Side-chain swaps in a minibinder against a PadR regulator

The target was a bacterial protein containing the N-terminal domain of a PadR transcription regulator. Its site combined a helical face, partly nonpolar and partly charged, with neighboring strands and an arginine-rich loop.

Target sequence: MWWDDSALLGEFEQLVLLALLRLGSGAYGAAIRREIEARAGRRLSTSMAYVTLQRLEAKGLVCSYVGDPTRSRGGRRRKHYLMHDAGRRALVRACRTFTAMAEGLEPELTGAHDA

Starting 94-residue binder: SEEEEAPEPTDEEQKRAEKRTAKAKKKPPTSDELRELAEETLEALMDENYGLAALLLGVLAEYIKSAGADGKAEAIFDALAEEDEKKLRKALDS

Every structure, gain, loss and tie described here was computed rather than measured. Each candidate was made from the template, the best design so far, which changed only when a candidate improved on it. Swapped residues always belong to the binder, and the partners they touch to the target.

The first candidate carried Y50E, A54D and D78S. Binder Tyr50 had touched target Thr46 and Tyr50, Ala54 had touched the same tyrosine, and Asp78 had formed a salt bridge with Arg55. Introducing these swaps kept predicted affinity about level. Glu50 hydrogen-bonded to target Tyr50, and Asp54 engaged Lys79 and Tyr81, perhaps offsetting the lost Arg55 bridge.

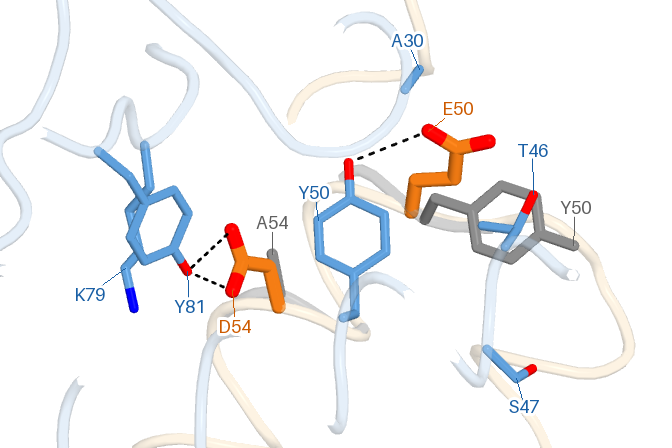
A54D and Y50E near target Tyr50, Lys79 and Tyr81, with old side chains gray, new ones orange and target residues blue. Dashes in these pictures mark polar contacts in a single prediction; the text goes by what most predictions agree on, which may be fewer bonds.

Next came L57F, F77M and E83K. Leu57 and Phe77 had rested against Val51 and Gln54, while Glu83 had hydrogen-bonded to Ser47. The predicted effect on binding was severely detrimental. No reliable pose emerged, leaving the cause unresolved.

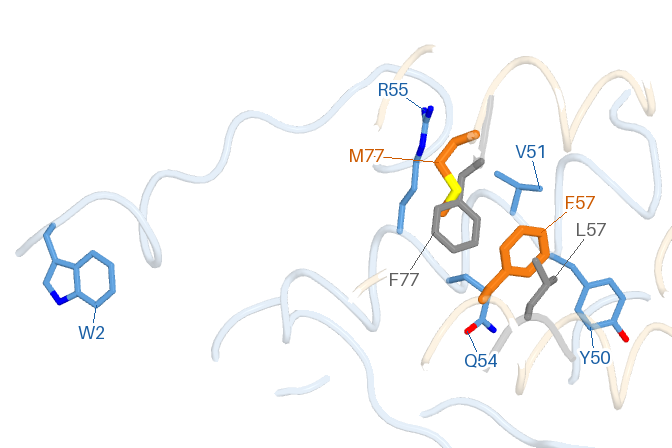
L57F and F77M near target Tyr50, Val51 and Gln54.

E4D, E74D and F77Y changed Glu4, which lay against Arg34, Glu74, which grazed Arg55, and Phe77, which covered Val51 and Gln54. Afterward the binder showed a predicted gain in affinity and became the template. Asp4 formed a salt bridge with Arg34, Asp74 formed one with Arg55, and Tyr77 extended its packing to Arg55. The shorter acids may have placed their charges better, though no swap was tested alone.

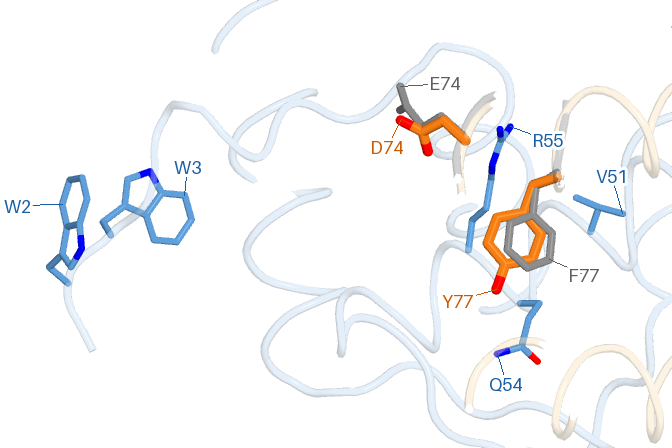
F77Y and E74D near target Val51, Gln54 and Arg55.

E5L, A6I and L45G replaced Glu5, which brushed Arg78, Ala6, which shared a backbone hydrogen bond with it, and Leu45, which touched Ser47. Introducing them sharply lowered predicted affinity, and the binder could not be placed confidently. Glycine may have loosened its helix, or the added bulk may have crowded Arg78.

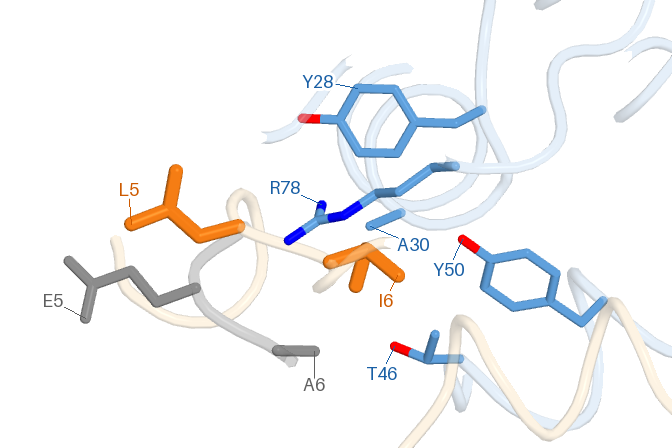
E5L and A6I laid onto the template's pose, near target Tyr28 and Arg78.

A61Q, D74E and A81V altered Ala61 beside Gln54, Asp74 paired with Arg55, and Ala81 against Met48 and Val51. Their computed effect was strongly unfavorable. No dependable pose was available to explain it, although branched valine suits helices less well than alanine and needs more room.

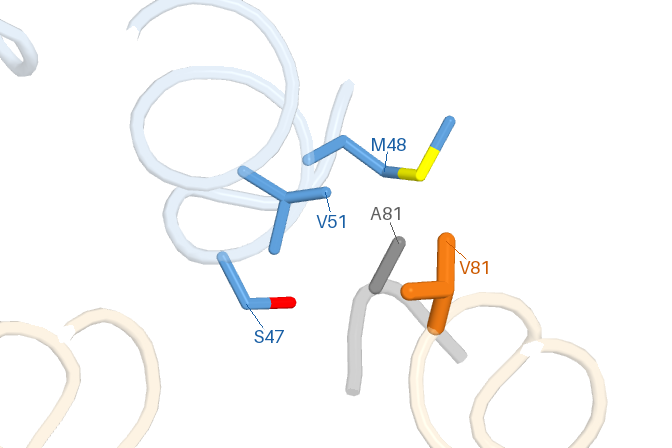
A81V near target Ser47, Met48 and Val51.

Before E3D and A61E, Glu3 had paired with Arg33 and touched Thr46, and Ala61 had touched Gln54. After them, predicted affinity roughly matched the template's. Asp3 only grazed Arg34, but Glu61 reached Ala58 and binder Asp4 settled against Tyr28, possibly compensating.

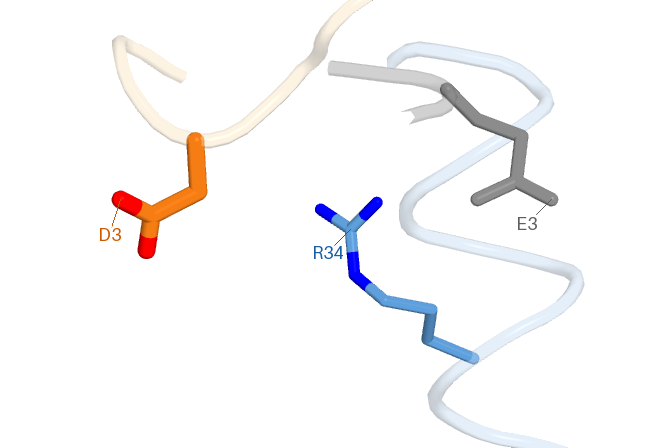
E3D near target Arg34, with the old binder laid onto the new pose.

G58D, A61L and A81Y enlarged Gly58, faintly touching Gln54 and Lys79, Ala61, beside Gln54, and Ala81, against Met48 and Val51. Introducing them greatly reduced predicted affinity. Asp58 paired with Lys79 but approached the like charge of target Glu57, while Leu61 reached Ala58 and Tyr81 reached Phe12. Binder Leu57 lost Val51, and Asp74 lost its Arg55 bridge. Repulsion and crowding probably outweighed the added contacts.

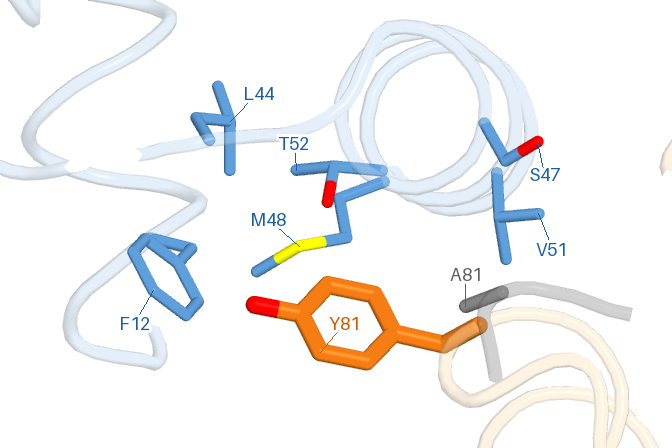
A81Y near target Phe12, Met48 and Val51.

E3K, Q14E and Y77T replaced Glu3, paired with Arg33, Gln14, touching Val66 and Arg77, and Tyr77, spanning Val51, Gln54 and Arg55. The modelled effect on binding was heavily detrimental. Glu14 paired with Arg77 and Thr77 hydrogen-bonded to Arg55, but Lys3 found no steady partner and Asp74 lost its bridge. A positive charge facing arginines and the missing ring were both plausible costs.

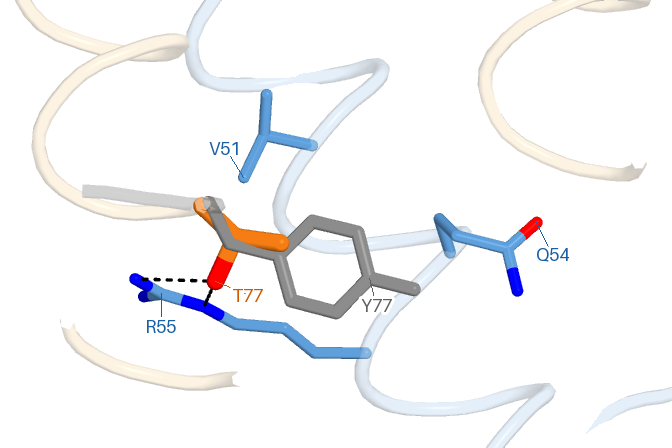
Y77T near target Val51, Gln54 and Arg55.

L45F, Y50W and D78S changed Leu45 on Ser47, binder Tyr50 on target Thr46 and Tyr50, and Asp78 opposite Arg55. The binder then showed a predicted loss in affinity. Phe45 shifted to target Tyr50 and Val51, and Trp50 added Ser47, but Ser78 scarcely reached Arg55. Larger rings apparently did not repay the lost salt bridge.

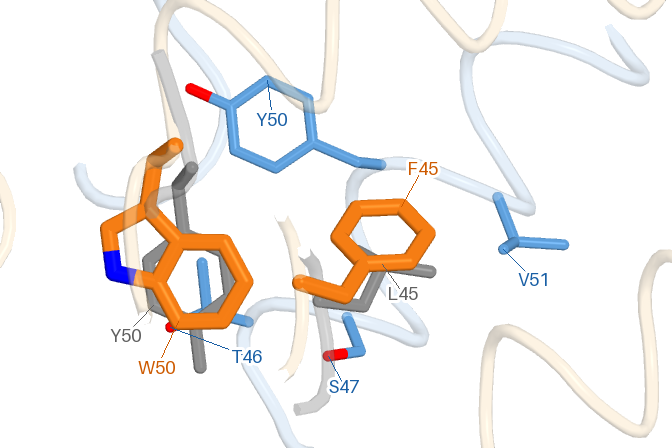
Y50W and L45F near target Thr46, Ser47, Tyr50 and Val51.

Q14L and A61S replaced Gln14, which touched Val66 and hydrogen-bonded to Arg77, and Ala61 beside Gln54. Introducing them raised predicted affinity, and both entered the template. Leu14 lay against Val66 and Arg77, Ser61 retained Gln54, and binder Leu55 gained contact with Lys79. Leucine may have suited the valine and the nonpolar stem of the arginine, though serine could also have contributed.

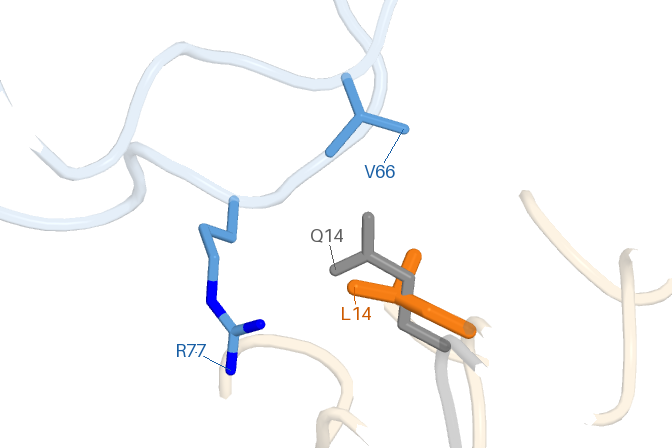
Q14L near target Val66 and Arg77.

D4E, P9W and D78S altered Asp4 on Tyr28, Pro9 along Arg77 and Arg78, and Asp78 opposite Arg55. Their predicted effect was very unfavorable. Trp9 spread across Val66 and Arg77 through Lys79, but Glu4 and Ser78 had no steady partners, binder Glu8 lost Arg77, and Leu14 lost Val66. Those losses seemingly outweighed the new packing.

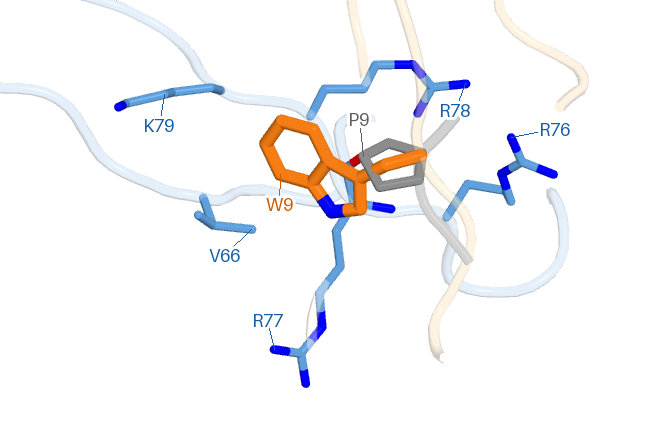
P9W near target Val66, Arg77, Arg78 and Lys79.

S1N, P7S and P9F replaced Ser1, which grazed Arg34, Pro7, which lacked a steady partner, and Pro9, along Arg77 and Arg78. Afterward the binder showed a computed gain in affinity and became the template. Asn1 remained peripheral, while Ser7 touched Tyr28 and Arg78 and hydrogen-bonded to target Tyr50. Phe9 covered the same residues as tryptophan had and bonded backbone to backbone with Arg77. Binder Glu3 engaged Arg33, Arg34 and Thr46, although binder Ala6 and Glu8 lost some loop contacts. Proline lacks a backbone amide hydrogen and restricts the chain, so removing two may have let this segment fit better.

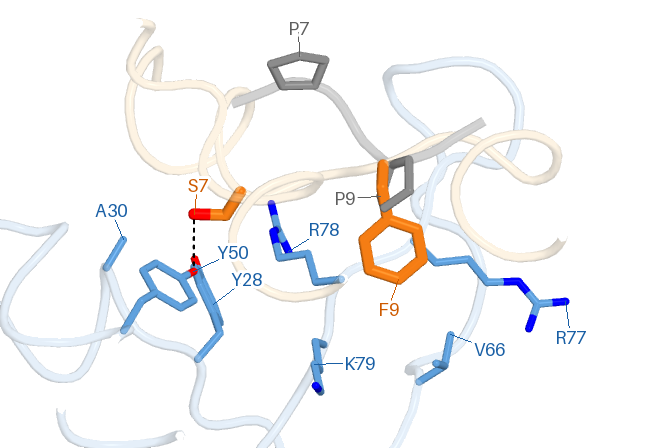
P9F and P7S near target Tyr28, Tyr50, Val66 and Arg77.

N49D, D74E and Y77F changed Asn49, without a steady partner, Asp74, paired with Arg55, and Tyr77, over Val51, Gln54 and Arg55. Introducing them left predicted affinity about unchanged. Asp49 stayed unengaged and Glu74 lost the salt bridge, but Phe77 kept the packing and binder Ser61 hydrogen-bonded to Gln54. The ring seemed more important than its hydroxyl.

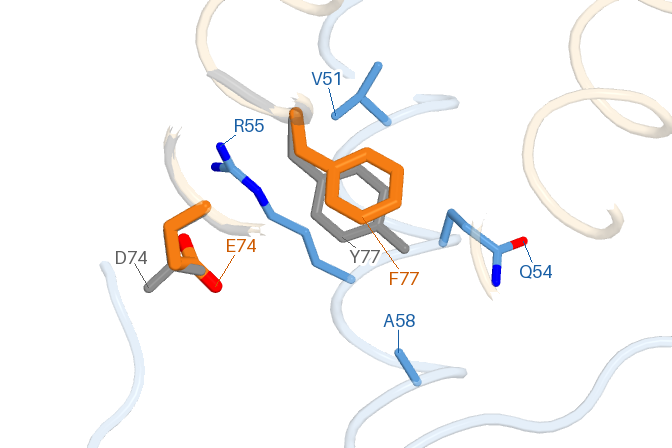
Y77F and D74E near target Val51, Gln54 and Arg55.

E3L, E8D and L80V replaced Glu3, paired with Arg33 and Arg34, Glu8, paired with Arg73 and Arg78, and Leu80, skimming Ser47 and Val51. The modelled effect was neutral. Asp8 kept both bridges and Val80 stayed marginal, but Leu3 disengaged. The contacts did not explain why that cost so little.

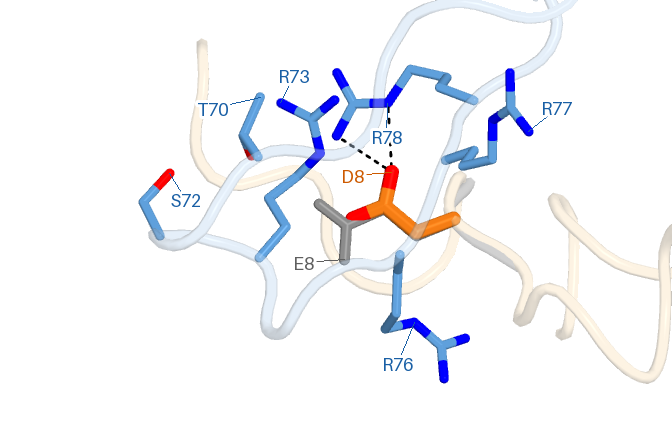
E8D near target Arg73, Arg76 and Arg78.

S7Q, A54D and L57Y enlarged three residues around target Tyr50, with Ser7 also touching Tyr28, Ala54 touching Lys79, and Leu57 touching Val51. The binder then showed a large predicted loss in affinity. Gln7 added Ala30, Asp54 engaged Lys79 and Tyr81, and Tyr57 kept leucine's partners, yet hydrogen bonds from binder Glu3 to Thr46 and Gly58 to Gln54 disappeared. Since A54D had appeared in an earlier tie, crowding at binder position 7 or 57 seemed the likelier cause.

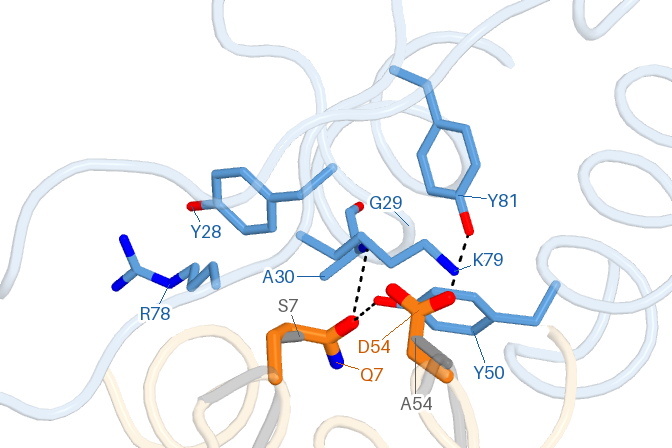
S7Q and A54D near target Ala30, Tyr50, Lys79 and Tyr81.

F9K, D74Q and D78L changed Phe9, lying over Val66 and Arg77 through Lys79, and both aspartates paired with Arg55. The computed effect was severely detrimental, with no trustworthy pose. Removing two acids and bringing lysine toward a basic loop probably spoiled the charge match.

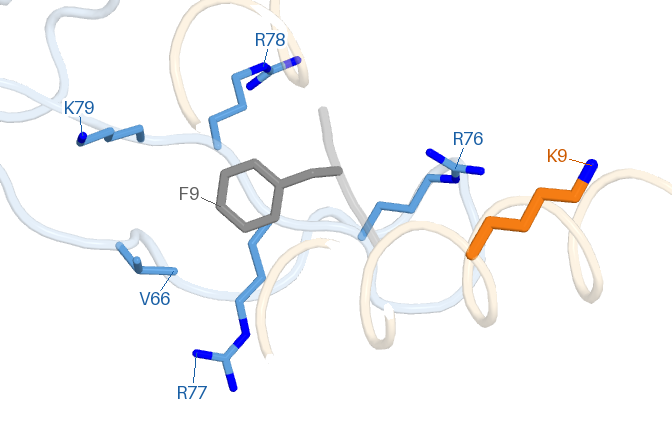
F9K laid onto the template's pose, near target Val66, Arg77 and Arg78.

S7A and L80V trimmed Ser7, hydrogen-bonded to target Tyr50, and Leu80, skimming Ser47 and Val51. Afterward predicted affinity stood about level with the template's. Ala7 still touched Tyr28 and Arg78, and Val80 grazed Val51, while binder Tyr77 lost Gln54. The serine's hydrogen bond appeared dispensable.

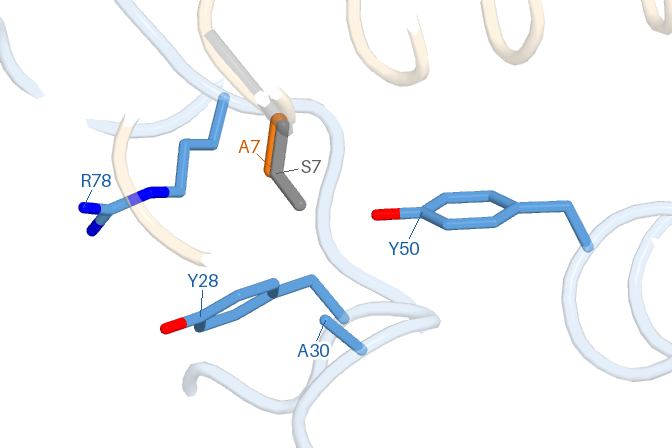
S7A near target Tyr28, Tyr50 and Arg78.

D4E, L37A and Y77F replaced Asp4, bonded to Tyr28, Arg34 and Arg78, Leu37, without a steady partner, and Tyr77, over Val51, Gln54 and Arg55. Introducing them roughly preserved predicted affinity. Glu4 kept only its Tyr28 packing, Ala37 stayed unengaged, and Phe77 held all three partners. A new hydrogen bond from binder Ser61 to Gln54 may have compensated.

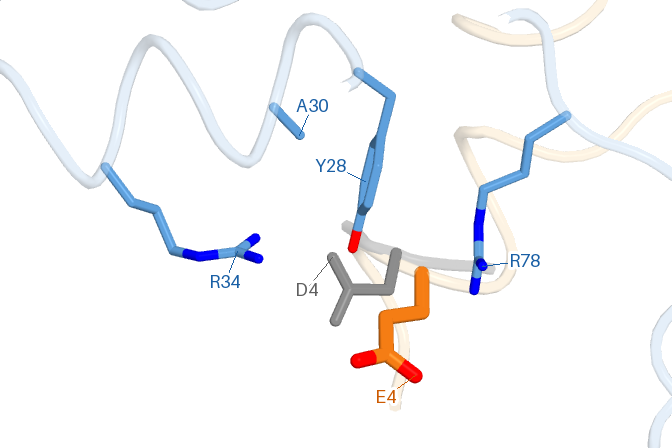
D4E near target Tyr28, Arg34 and Arg78.

The best design overall carried S1N, E4D, P7S, P9F, Q14L, A61S, E74D and F77Y. It was predicted to bind far better than the starting binder, with a confidently modelled interface.

Final sequence: NEEDEASEFTDEELKRAEKRTAKAKKKPPTSDELRELAEETLEALMDENYGLAALLLGVLSEYIKSAGADGKADAIYDALAEEDEKKLRKALDS

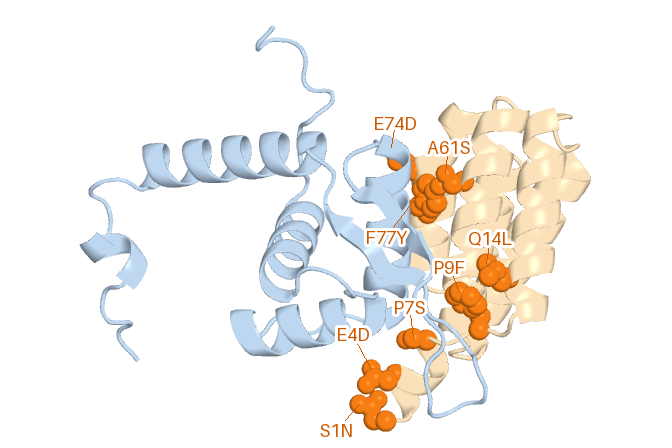
The whole final complex, with the target pale blue, the binder pale orange and side chains that differ from the start as orange spheres.

Overall, the predictions favored acids facing this target's arginines, especially binder Asp74 and Asp78 around target Arg55. Binder Glu3 and Asp4 near target Arg33 and Arg34, and Glu8 by Arg73 and Arg78, followed the same pattern but tolerated some change. For packing, they favored phenylalanine at binder position 9 and leucine at 14 by target Val66, with leucine at 57 and an aromatic ring at 77 over target Val51. Small residues were preferred at binder positions 7, 58 and 81, and serine suited 61.

The predictions disfavored bulk at those three small positions, aromatic rings at binder position 57, lysine at 3 or 9, and replacing binder Leu45. Giving up Asp78 never accompanied a gain. Because swaps always came in groups, each preference remained an inference, but added contacts repeatedly failed to help when established ones were lost.